A site made largely of strands and loops poses a mixed chemical problem. Aliphatic and aromatic side chains lie among charged groups and exposed backbone, so a binder has to cover nonpolar surface while leaving the polar groups with partners or with water. Here the site belongs to a TNase-like domain-containing protein from Chloroflexota, and the binder is a 73-residue minibinder. All structures and binding outcomes described here are computational predictions, not measurements.

Target sequence, possibly one domain of the protein: MSLFIISALLVSCNDSDLVDLNLKESLDFNQIYFVERVIDGDTIELKNGDIVRYLDIDTPETVHPSKPIECFGYQASEKNKTLVEGEQVGLQVHHTTPRDKYGRVLAYVYVYRSLGDSVLVNAELVQGGFARFNDYGNPGVLSGELEELEQKAQIESVGLWGKCN

Starting binder: SVRPEPREFIDFLIGLFRGQVAQARGLVARGEATDLQRSMHADLRAFLERILADPALAPDQRAQLQEIERQMP

Structure prediction before any mutation:
Amino acid sequence: MSLFIISALLVSCNDSDLVDLNLKESLDFNQIYFVERVIDGDTIELKNGDIVRYLDIDTPETVHPSKPIECFGYQASEKNKTLVEGEQVGLQVHHTTPRDKYGRVLAYVYVYRSLGDSVLVNAELVQGGFARFNDYGNPGVLSGELEELEQKAQIESVGLWGKCN
Amino acid sequence: SVRPEPREFIDFLIGLFRGQVAQARGLVARGEATDLQRSMHADLRAFLERILADPALAPDQRAQLQEIERQMP
């Protein structure tokens, strides 16, 4: 099962295929966008003005006006910039909750740099110990995979798991 | 790092390109494309051309992307 087959949830028994462009909500957000700027380790602004909050993950806080910068927050923000700044990204939005209560798009973010250097940004950040798994009680279709990546990063003491305790 | 299978990832992008090009053609045909949308269509073309420039791209996927490029408004 390819990672793109998951888009058919509203019209089938669940067979995620990349040809499910027939879903109106998927078509509205499952598009290619230019990244205008990186806001935080798990948040970007697109050229169309939308803010994307990375689905199923949470990076240490850096930009909150009333909180101290959390351990590894700058590292997470810089890693996110390295992955997506100046790039085009493909979005796969949450299958039932495309936007949170603040209007931010909830998505898995895919970046193509070259053949063989394409990544799922959400997974790269968790695998490298730049982000924690957190689905906020509303899991996307890859939540299980992201949780497993976090467990591996914890066991191997990667990133924040080795530097912040 | 976590990397999608290259062929599956390009198939995913092909699907996205097809949807966005169809939308762009509709907007242009109705005279409804805004300046922002035209700028985004230009970005989409540039990205498609960047992928086509990759020498490792599979021949069948190259043919699909070339057809998509010919359909861009």

Helix 1 of the binder lays F9, I10, F12, L13, L16 and F17 across a surface that includes target I32, Y110 and Y112. Helix 2 adds M40, L44, F47 and I51, along with salt bridges from D43 to target K47 and from R50 to target E87. Each candidate is made from, and compared with, the best design so far, called the template.

## Candidate 1: F17H

The F17H variant is predicted to associate with the target far less readily than the template. In helix 1, F17 rests against target I32, whereas the histidine variant has no reliably modelled pose. A polar ring is probably a poor partner for an aliphatic side chain. F17 stays.

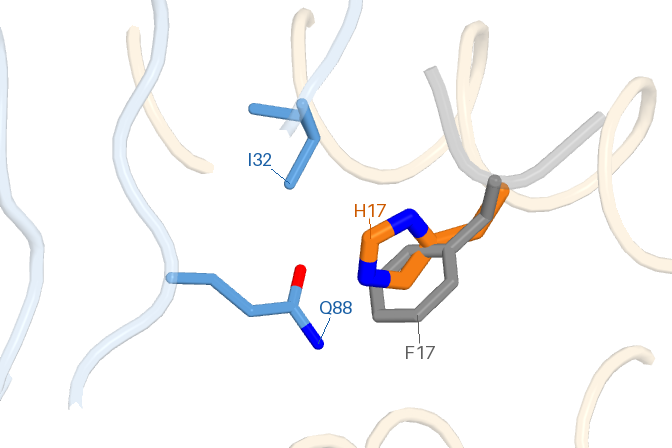
F17H near target I32 and Q88, with the old side chain in gray, the new one in orange and target residues in blue. These views use one predicted model apiece and draw its polar contacts as dashes; the discussion ignores those that don't recur across predictions.

## Candidate 2: R3W/S39T

R3W/S39T likely makes a looser binder. In the N-terminal loop, R3 lies against target V119, while tryptophan only grazes V119 and L120. In helix 2, threonine loses the hydrogen bond from S39 to target K47, and binder D43 also loses its backbone hydrogen bond with target Q88. Either mutation could be responsible, and neither is kept.

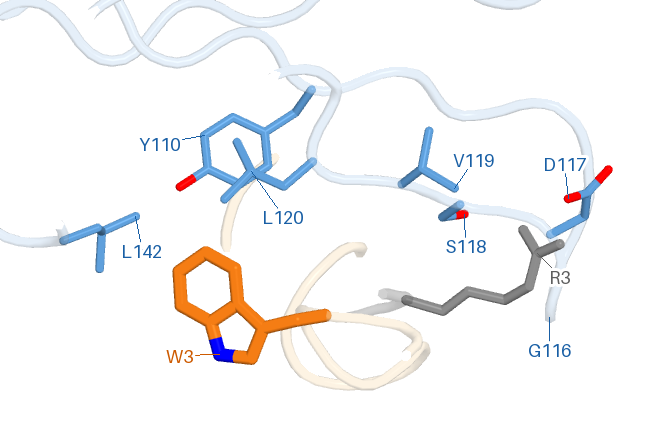
R3W beside target Y110, L142 and the stretch from G116 to L120.

## Candidate 3: S1R/F17Q

With S1R/F17Q, the modelled complex forms far less readily. Binder residue 1 is marginal to the interface before and after. Q17 hardly reaches target I32, the pose shifts, and binder L16 loses I32 too. Together with F17H, this suggests that position 17 needs a nonpolar side chain, although S1R may share the blame. The template is unchanged.

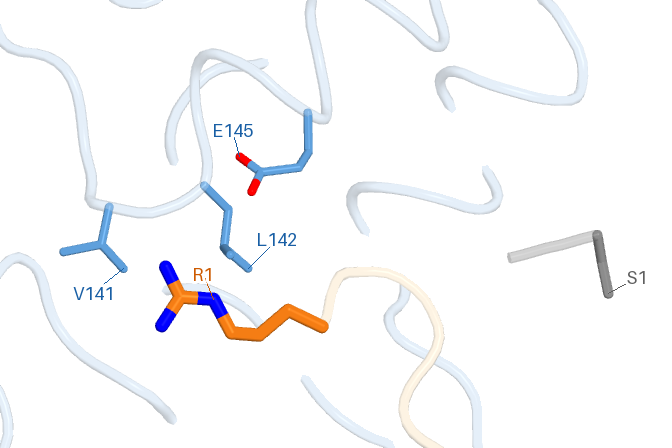
S1R near target V141, L142 and E145, with the old binder superimposed on the new pose.

## Candidate 4: D54F

When D54F is introduced, predicted binding holds steady. In the loop after helix 2, D54 touches target L115 and hydrogen bonds to its backbone. Phenylalanine keeps the contact but cannot make the bond. The binder shifts, bringing F12 onto target Y112 and drawing V2 off target A123 and L149. Gains and losses may cancel, and D54 is retained.

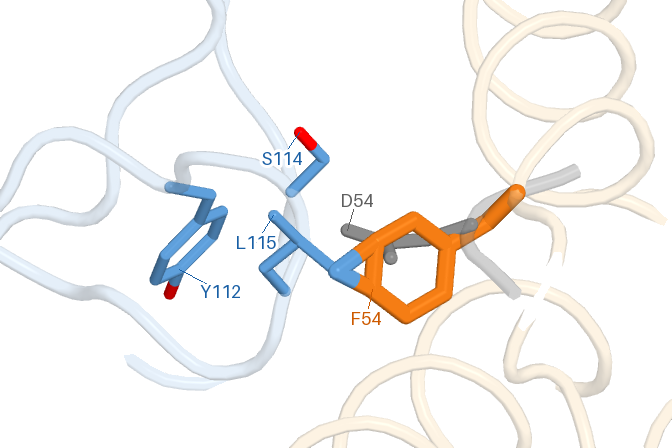
D54F with target Y112, S114 and L115.

## Candidate 5: R3K

In silico, R3K should raise affinity for the target. The arginine's contact with target V119 gives way to a hydrogen bond from lysine to the backbone of target G116. That bond may seat the N-terminal loop better, even though binder D43 loses some packing against target K47. R3K enters the template.

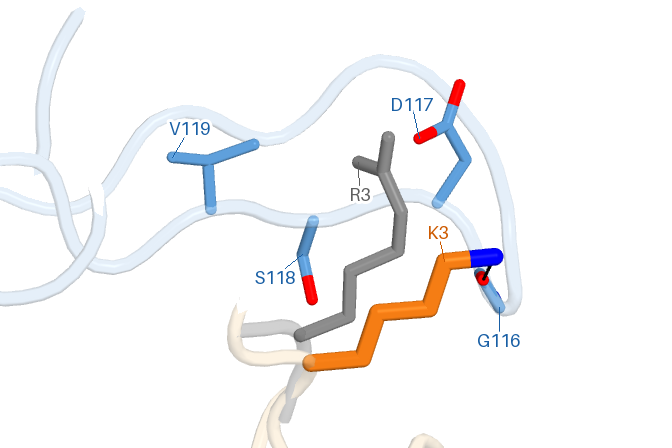
R3K beside target G116, D117, S118 and V119.

## Candidate 6: L16F

The L16F variant is expected to associate far less readily. L16, in helix 1, fits against target N30, Q31 and I32, but with phenylalanine the binder cannot be placed with confidence. Both side chains are hydrophobic, so the likely problem is shape: a rigid ring may not fit where leucine does. L16 stays.

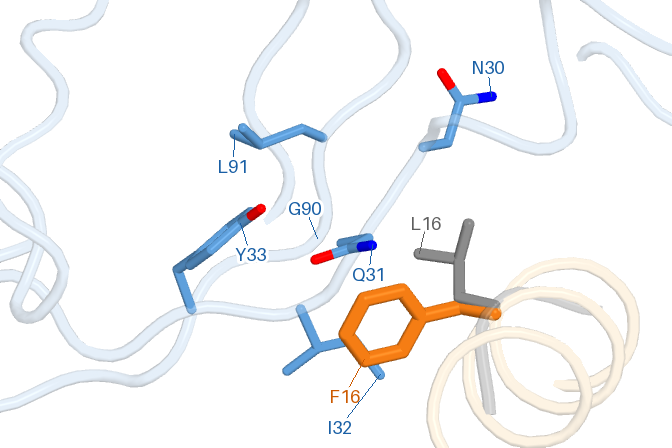
L16F overlaid on the earlier design's pose, near target N30, Q31, I32 and Y33.

## Candidate 7: E8Y/F47T

E8Y/F47T is predicted to make a much looser binder. In the template, E8 of helix 1 has no lasting target contact, while F47 of helix 2 meets target I32, Q88 and Y112. The variant yields no dependable pose. Replacing a large ring with small, polar threonine plausibly leaves a gap, but the two effects cannot be separated. Both mutations are dropped.

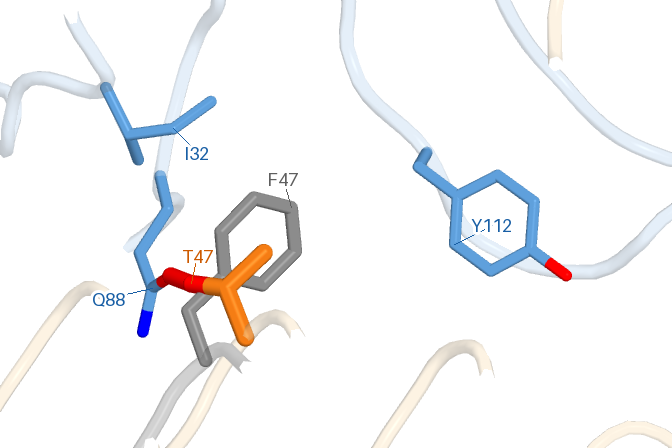
F47T with target I32, Q88 and Y112.

## Candidate 8: L57E

Upon L57E, the complex is computed to form far less readily. This loop leucine only brushes target L115, yet the glutamate variant has no trustworthy pose. So slight a contact does not explain the loss. Perhaps leucine supports the binder's own fold, or a charge is poorly tolerated here. L57 remains.

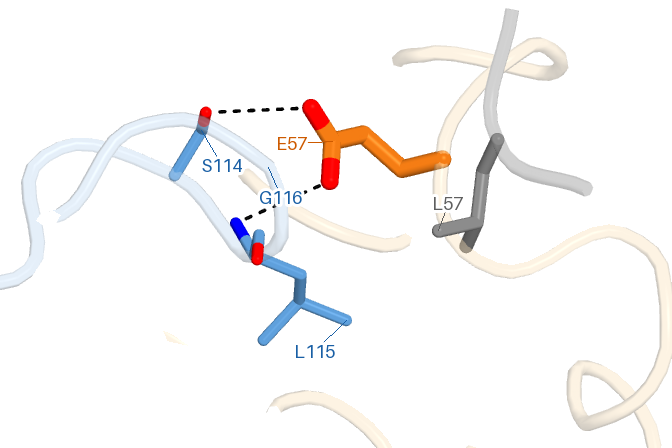
L57E near target S114, L115 and G116.

## Candidate 9: P6L/E8R

When P6L/E8R is introduced into helix 1, predicted binding declines. P6 touches target L115 and G116, and leucine keeps only G116. R8 gains a salt bridge to target E25, but in the altered pose binder F9 leaves target Y110 and binder I10 leaves target Y112. The new ion pair apparently cannot repay the lost packing, and neither mutation is carried forward.

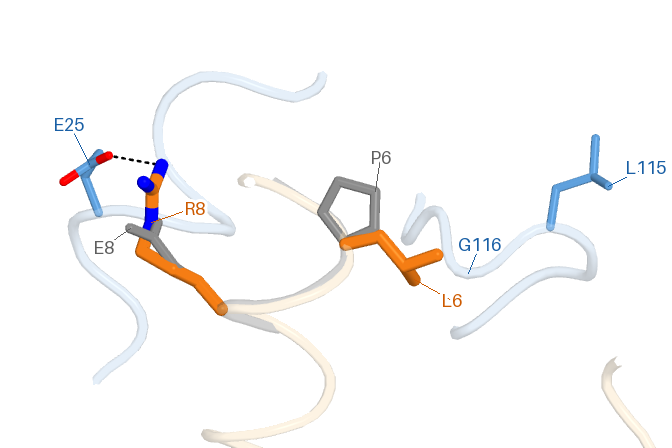
P6L/E8R with target E25, L115 and G116, the old binder superimposed on the new pose.

## Candidate 10: G15R/A56G

G15R/A56G should raise affinity, according to the calculation. Position 15, in helix 1, has no persistent target contact with either residue, and loop position 56 only skims target L115 in both designs. The contacts therefore do not explain the gain. Replacing glycine often stabilizes a helix, but neither mutation can be credited alone. Both join R3K in the template.

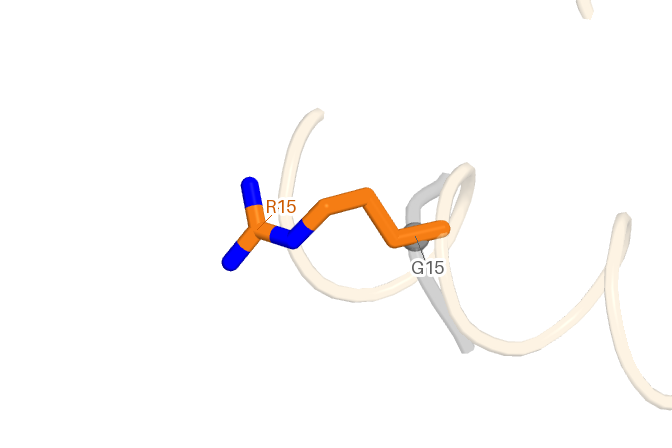
G15R, with no target residue close enough to be drawn.

## Candidate 11: F47L

The F47L variant is predicted to associate about as readily as the template. Although the pose shifts, leucine reaches the same target residues as phenylalanine: I32, Q88 and Y112. This suggests that nonpolar bulk matters more here than aromaticity. With no clear gain, F47 stays.

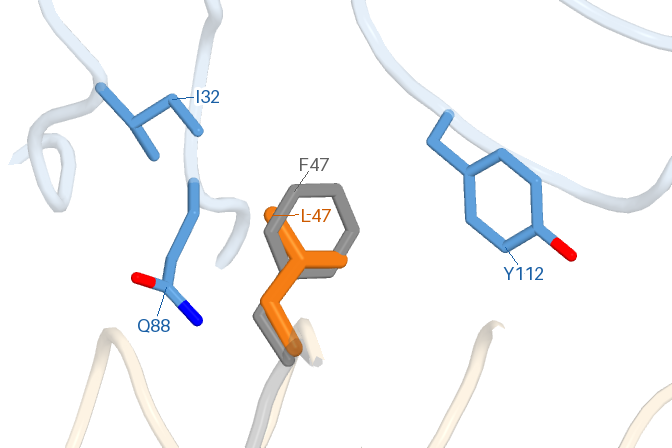
F47L among target I32, Q88 and Y112, with the old binder overlaid on the new pose.

## Candidate 12: P4H

P4H is expected to make a looser binder. In the N-terminal loop, P4 rests on target Y110. Histidine keeps that contact, adds target V119 and L120, and hydrogen bonds to the L120 backbone, while binder L16 loses target Q31. The richer local contacts do not account for the decline, which might reflect the loss of proline's rigidity. P4 is retained.

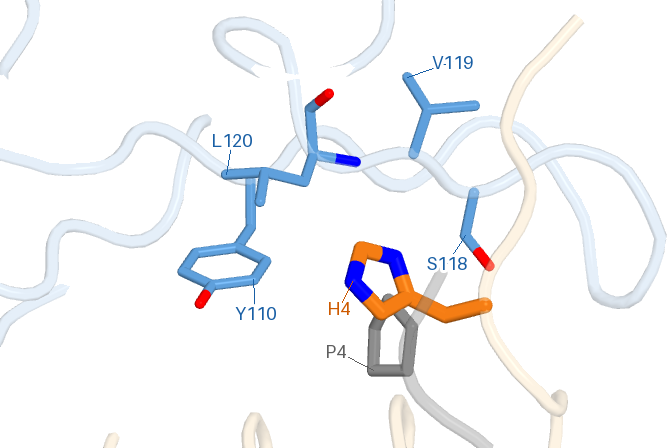
P4H with target Y110, S118, V119 and L120.

## Candidate 13: D43N

With D43N, the modelled complex forms far less readily. D43, in helix 2, makes a salt bridge to target K47 and a backbone hydrogen bond with target Q88. Asparagine loses both and merely grazes target F34, K47 and Q88. Because the two side chains are nearly the same size, the missing charge is the likeliest cause. D43 stays.

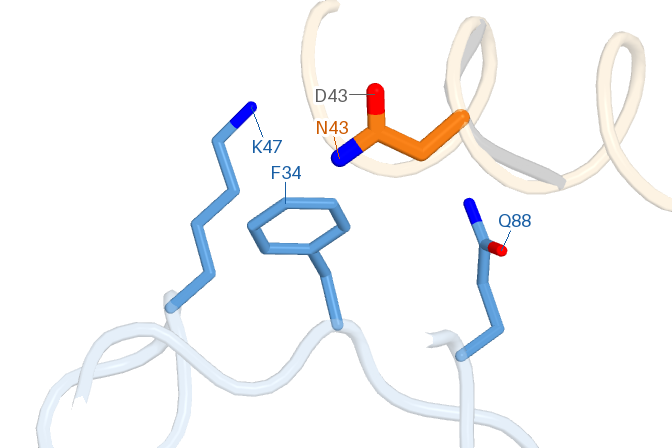
D43N near target F34, K47 and Q88, with the old binder superimposed on the new pose.

## Candidate 14: L13I/L36I

When L13I/L36I is introduced, predicted binding falls sharply. In helix 1, L13 lies against target Y112, whereas isoleucine only brushes target I32. In helix 2, position 36 loses its faint contact with target K47 and N48, and binder M40 also comes off K47. Branching at the beta carbon may disturb packing or helix stability at either position. Both leucines remain.

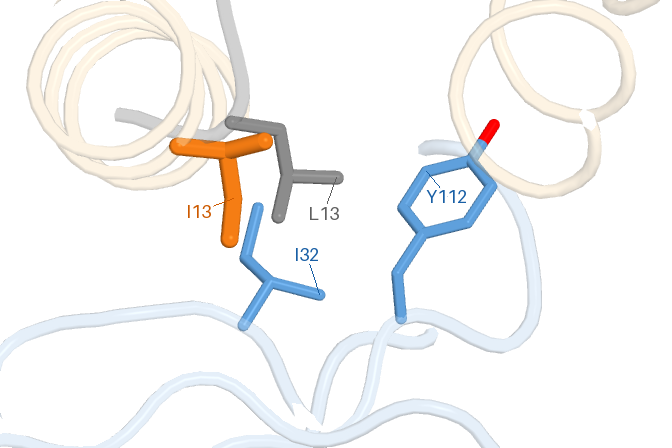
L13I with target I32 and Y112.

## Candidate 15: I10M/F47L

In silico, I10M/F47L should lower affinity greatly. I10, in helix 1, spans target Y112 and L115, but methionine keeps only Y112. Binder L47 now misses target Y112, and binder D54 loses its hydrogen bond to the target L115 backbone. Since F47L alone is neutral on this template, the loss points to I10M, by itself or in combination with F47L. Neither is kept.

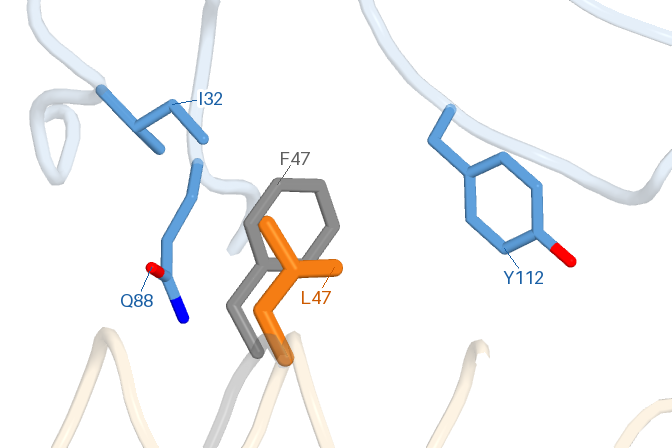
F47L beside target I32, Q88 and Y112.

## Candidate 16: K3R

The K3R variant is computed to associate about as readily as the template. By now K3 forms a salt bridge with target D117, and arginine does the same, although binder P6 loses target G116. Lysine's earlier advantage thus seems to depend on the rest of the design. K3 stays.

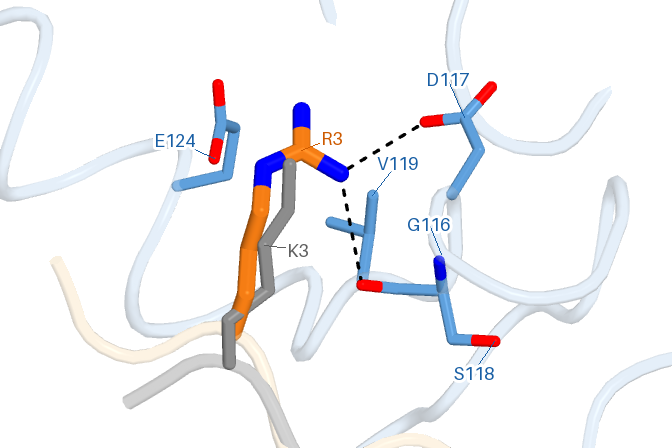
K3R near target G116, D117, S118, V119 and E124.

## Candidate 17: F12W

F12W is predicted to make a tighter binder. In helix 1, F12 contacts target Y110, and tryptophan keeps that contact while extending over target G90, L91 and Q92. Binder L13 meanwhile trades target Y112 for I32. The broader indole probably helps by covering more of the strand surface, where glycine leaves room for a ring. F12W enters the template.

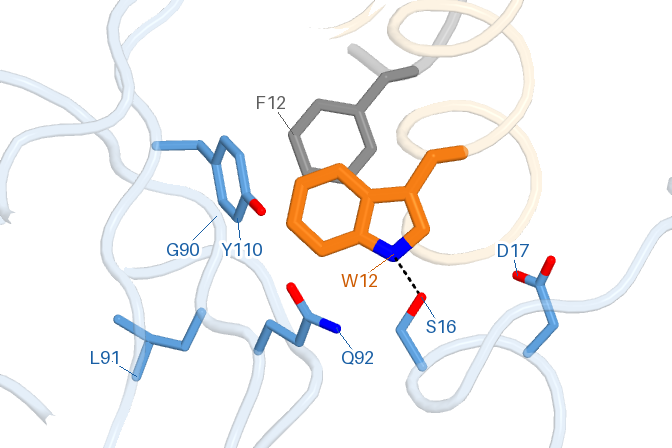
F12W with target G90, L91, Q92 and Y110.

## Candidate 18: F47L

Upon F47L, the complex is expected to form about as readily as before. With W12 present, leucine again preserves the contacts with target I32, Q88 and Y112, though binder L13 slips off I32. The ring at position 47 still appears dispensable, but removing it brings no clear gain, so F47 remains.

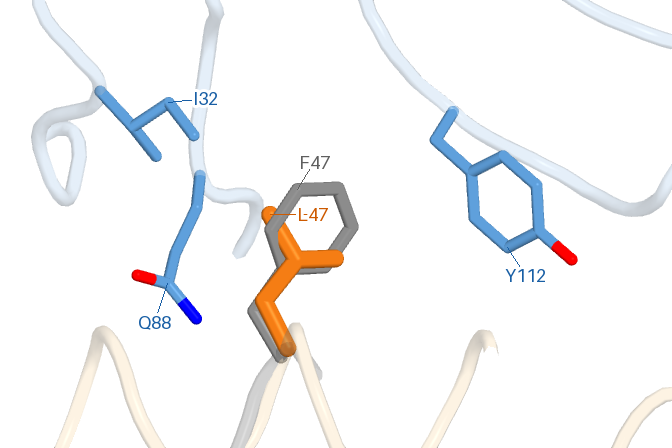
F47L alongside target I32, Q88 and Y112.

## What the target wants

The best design is candidate 17, which carries R3K/F12W/G15R/A56G. It is predicted to bind far better than the starting binder, and its interface is modelled with confidence.

Final sequence: SVKPEPREFIDWLIRLFRGQVAQARGLVARGEATDLQRSMHADLRAFLERILADPGLAPDQRAQLQEIERQMP

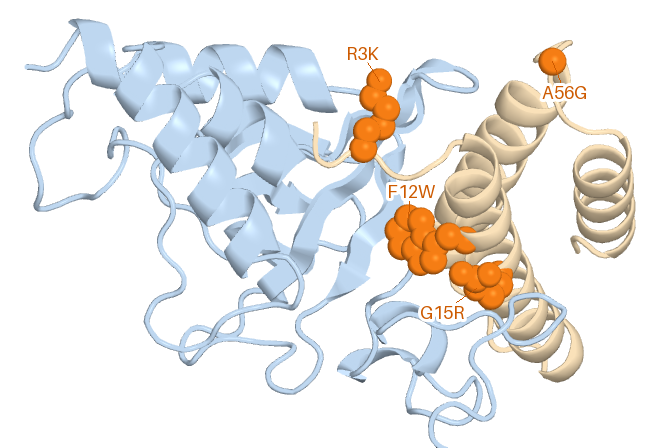
The whole final complex, with the target in pale blue, the binder in pale orange and side chains that differ from the start as orange spheres.

The predictions favor a closely fitted hydrophobic face over target I32, Y110, Y112 and L115. On binder helix 1, that means isoleucine at 10, tryptophan at 12, leucine at 16, phenylalanine at 17 and probably leucine at 13. On helix 2, position 47 accepts phenylalanine or leucine when I10 is in place. Binder F9, M40, L44 and I51 complete this face, though their alternatives are untested.

Around that face, the predictions favor a negative charge at binder position 43, opposite target K47. They also favor proline at binder position 4 and a basic residue at 3, within reach of target G116 and D117. Binder Q20, Q23, S39, R50 and D54 supply further polar contacts, although position 54 also tolerates phenylalanine. Residues with little direct contact matter too: the binder fares better with R15 and G56 together, and with leucine rather than glutamate at 57.

The changes to avoid in the binder, on this computed evidence, are polar residues at 17, phenylalanine at 16 and loss of the charge at 43. Tryptophan at 3, leucine at 6 and threonine at 47 are suspect, but each appears only alongside another mutation. Extra contacts do not reliably improve predicted binding, and added bulk pays off most clearly at position 12, where a larger ring reaches the target strand from G90 to Q92 while staying on Y110.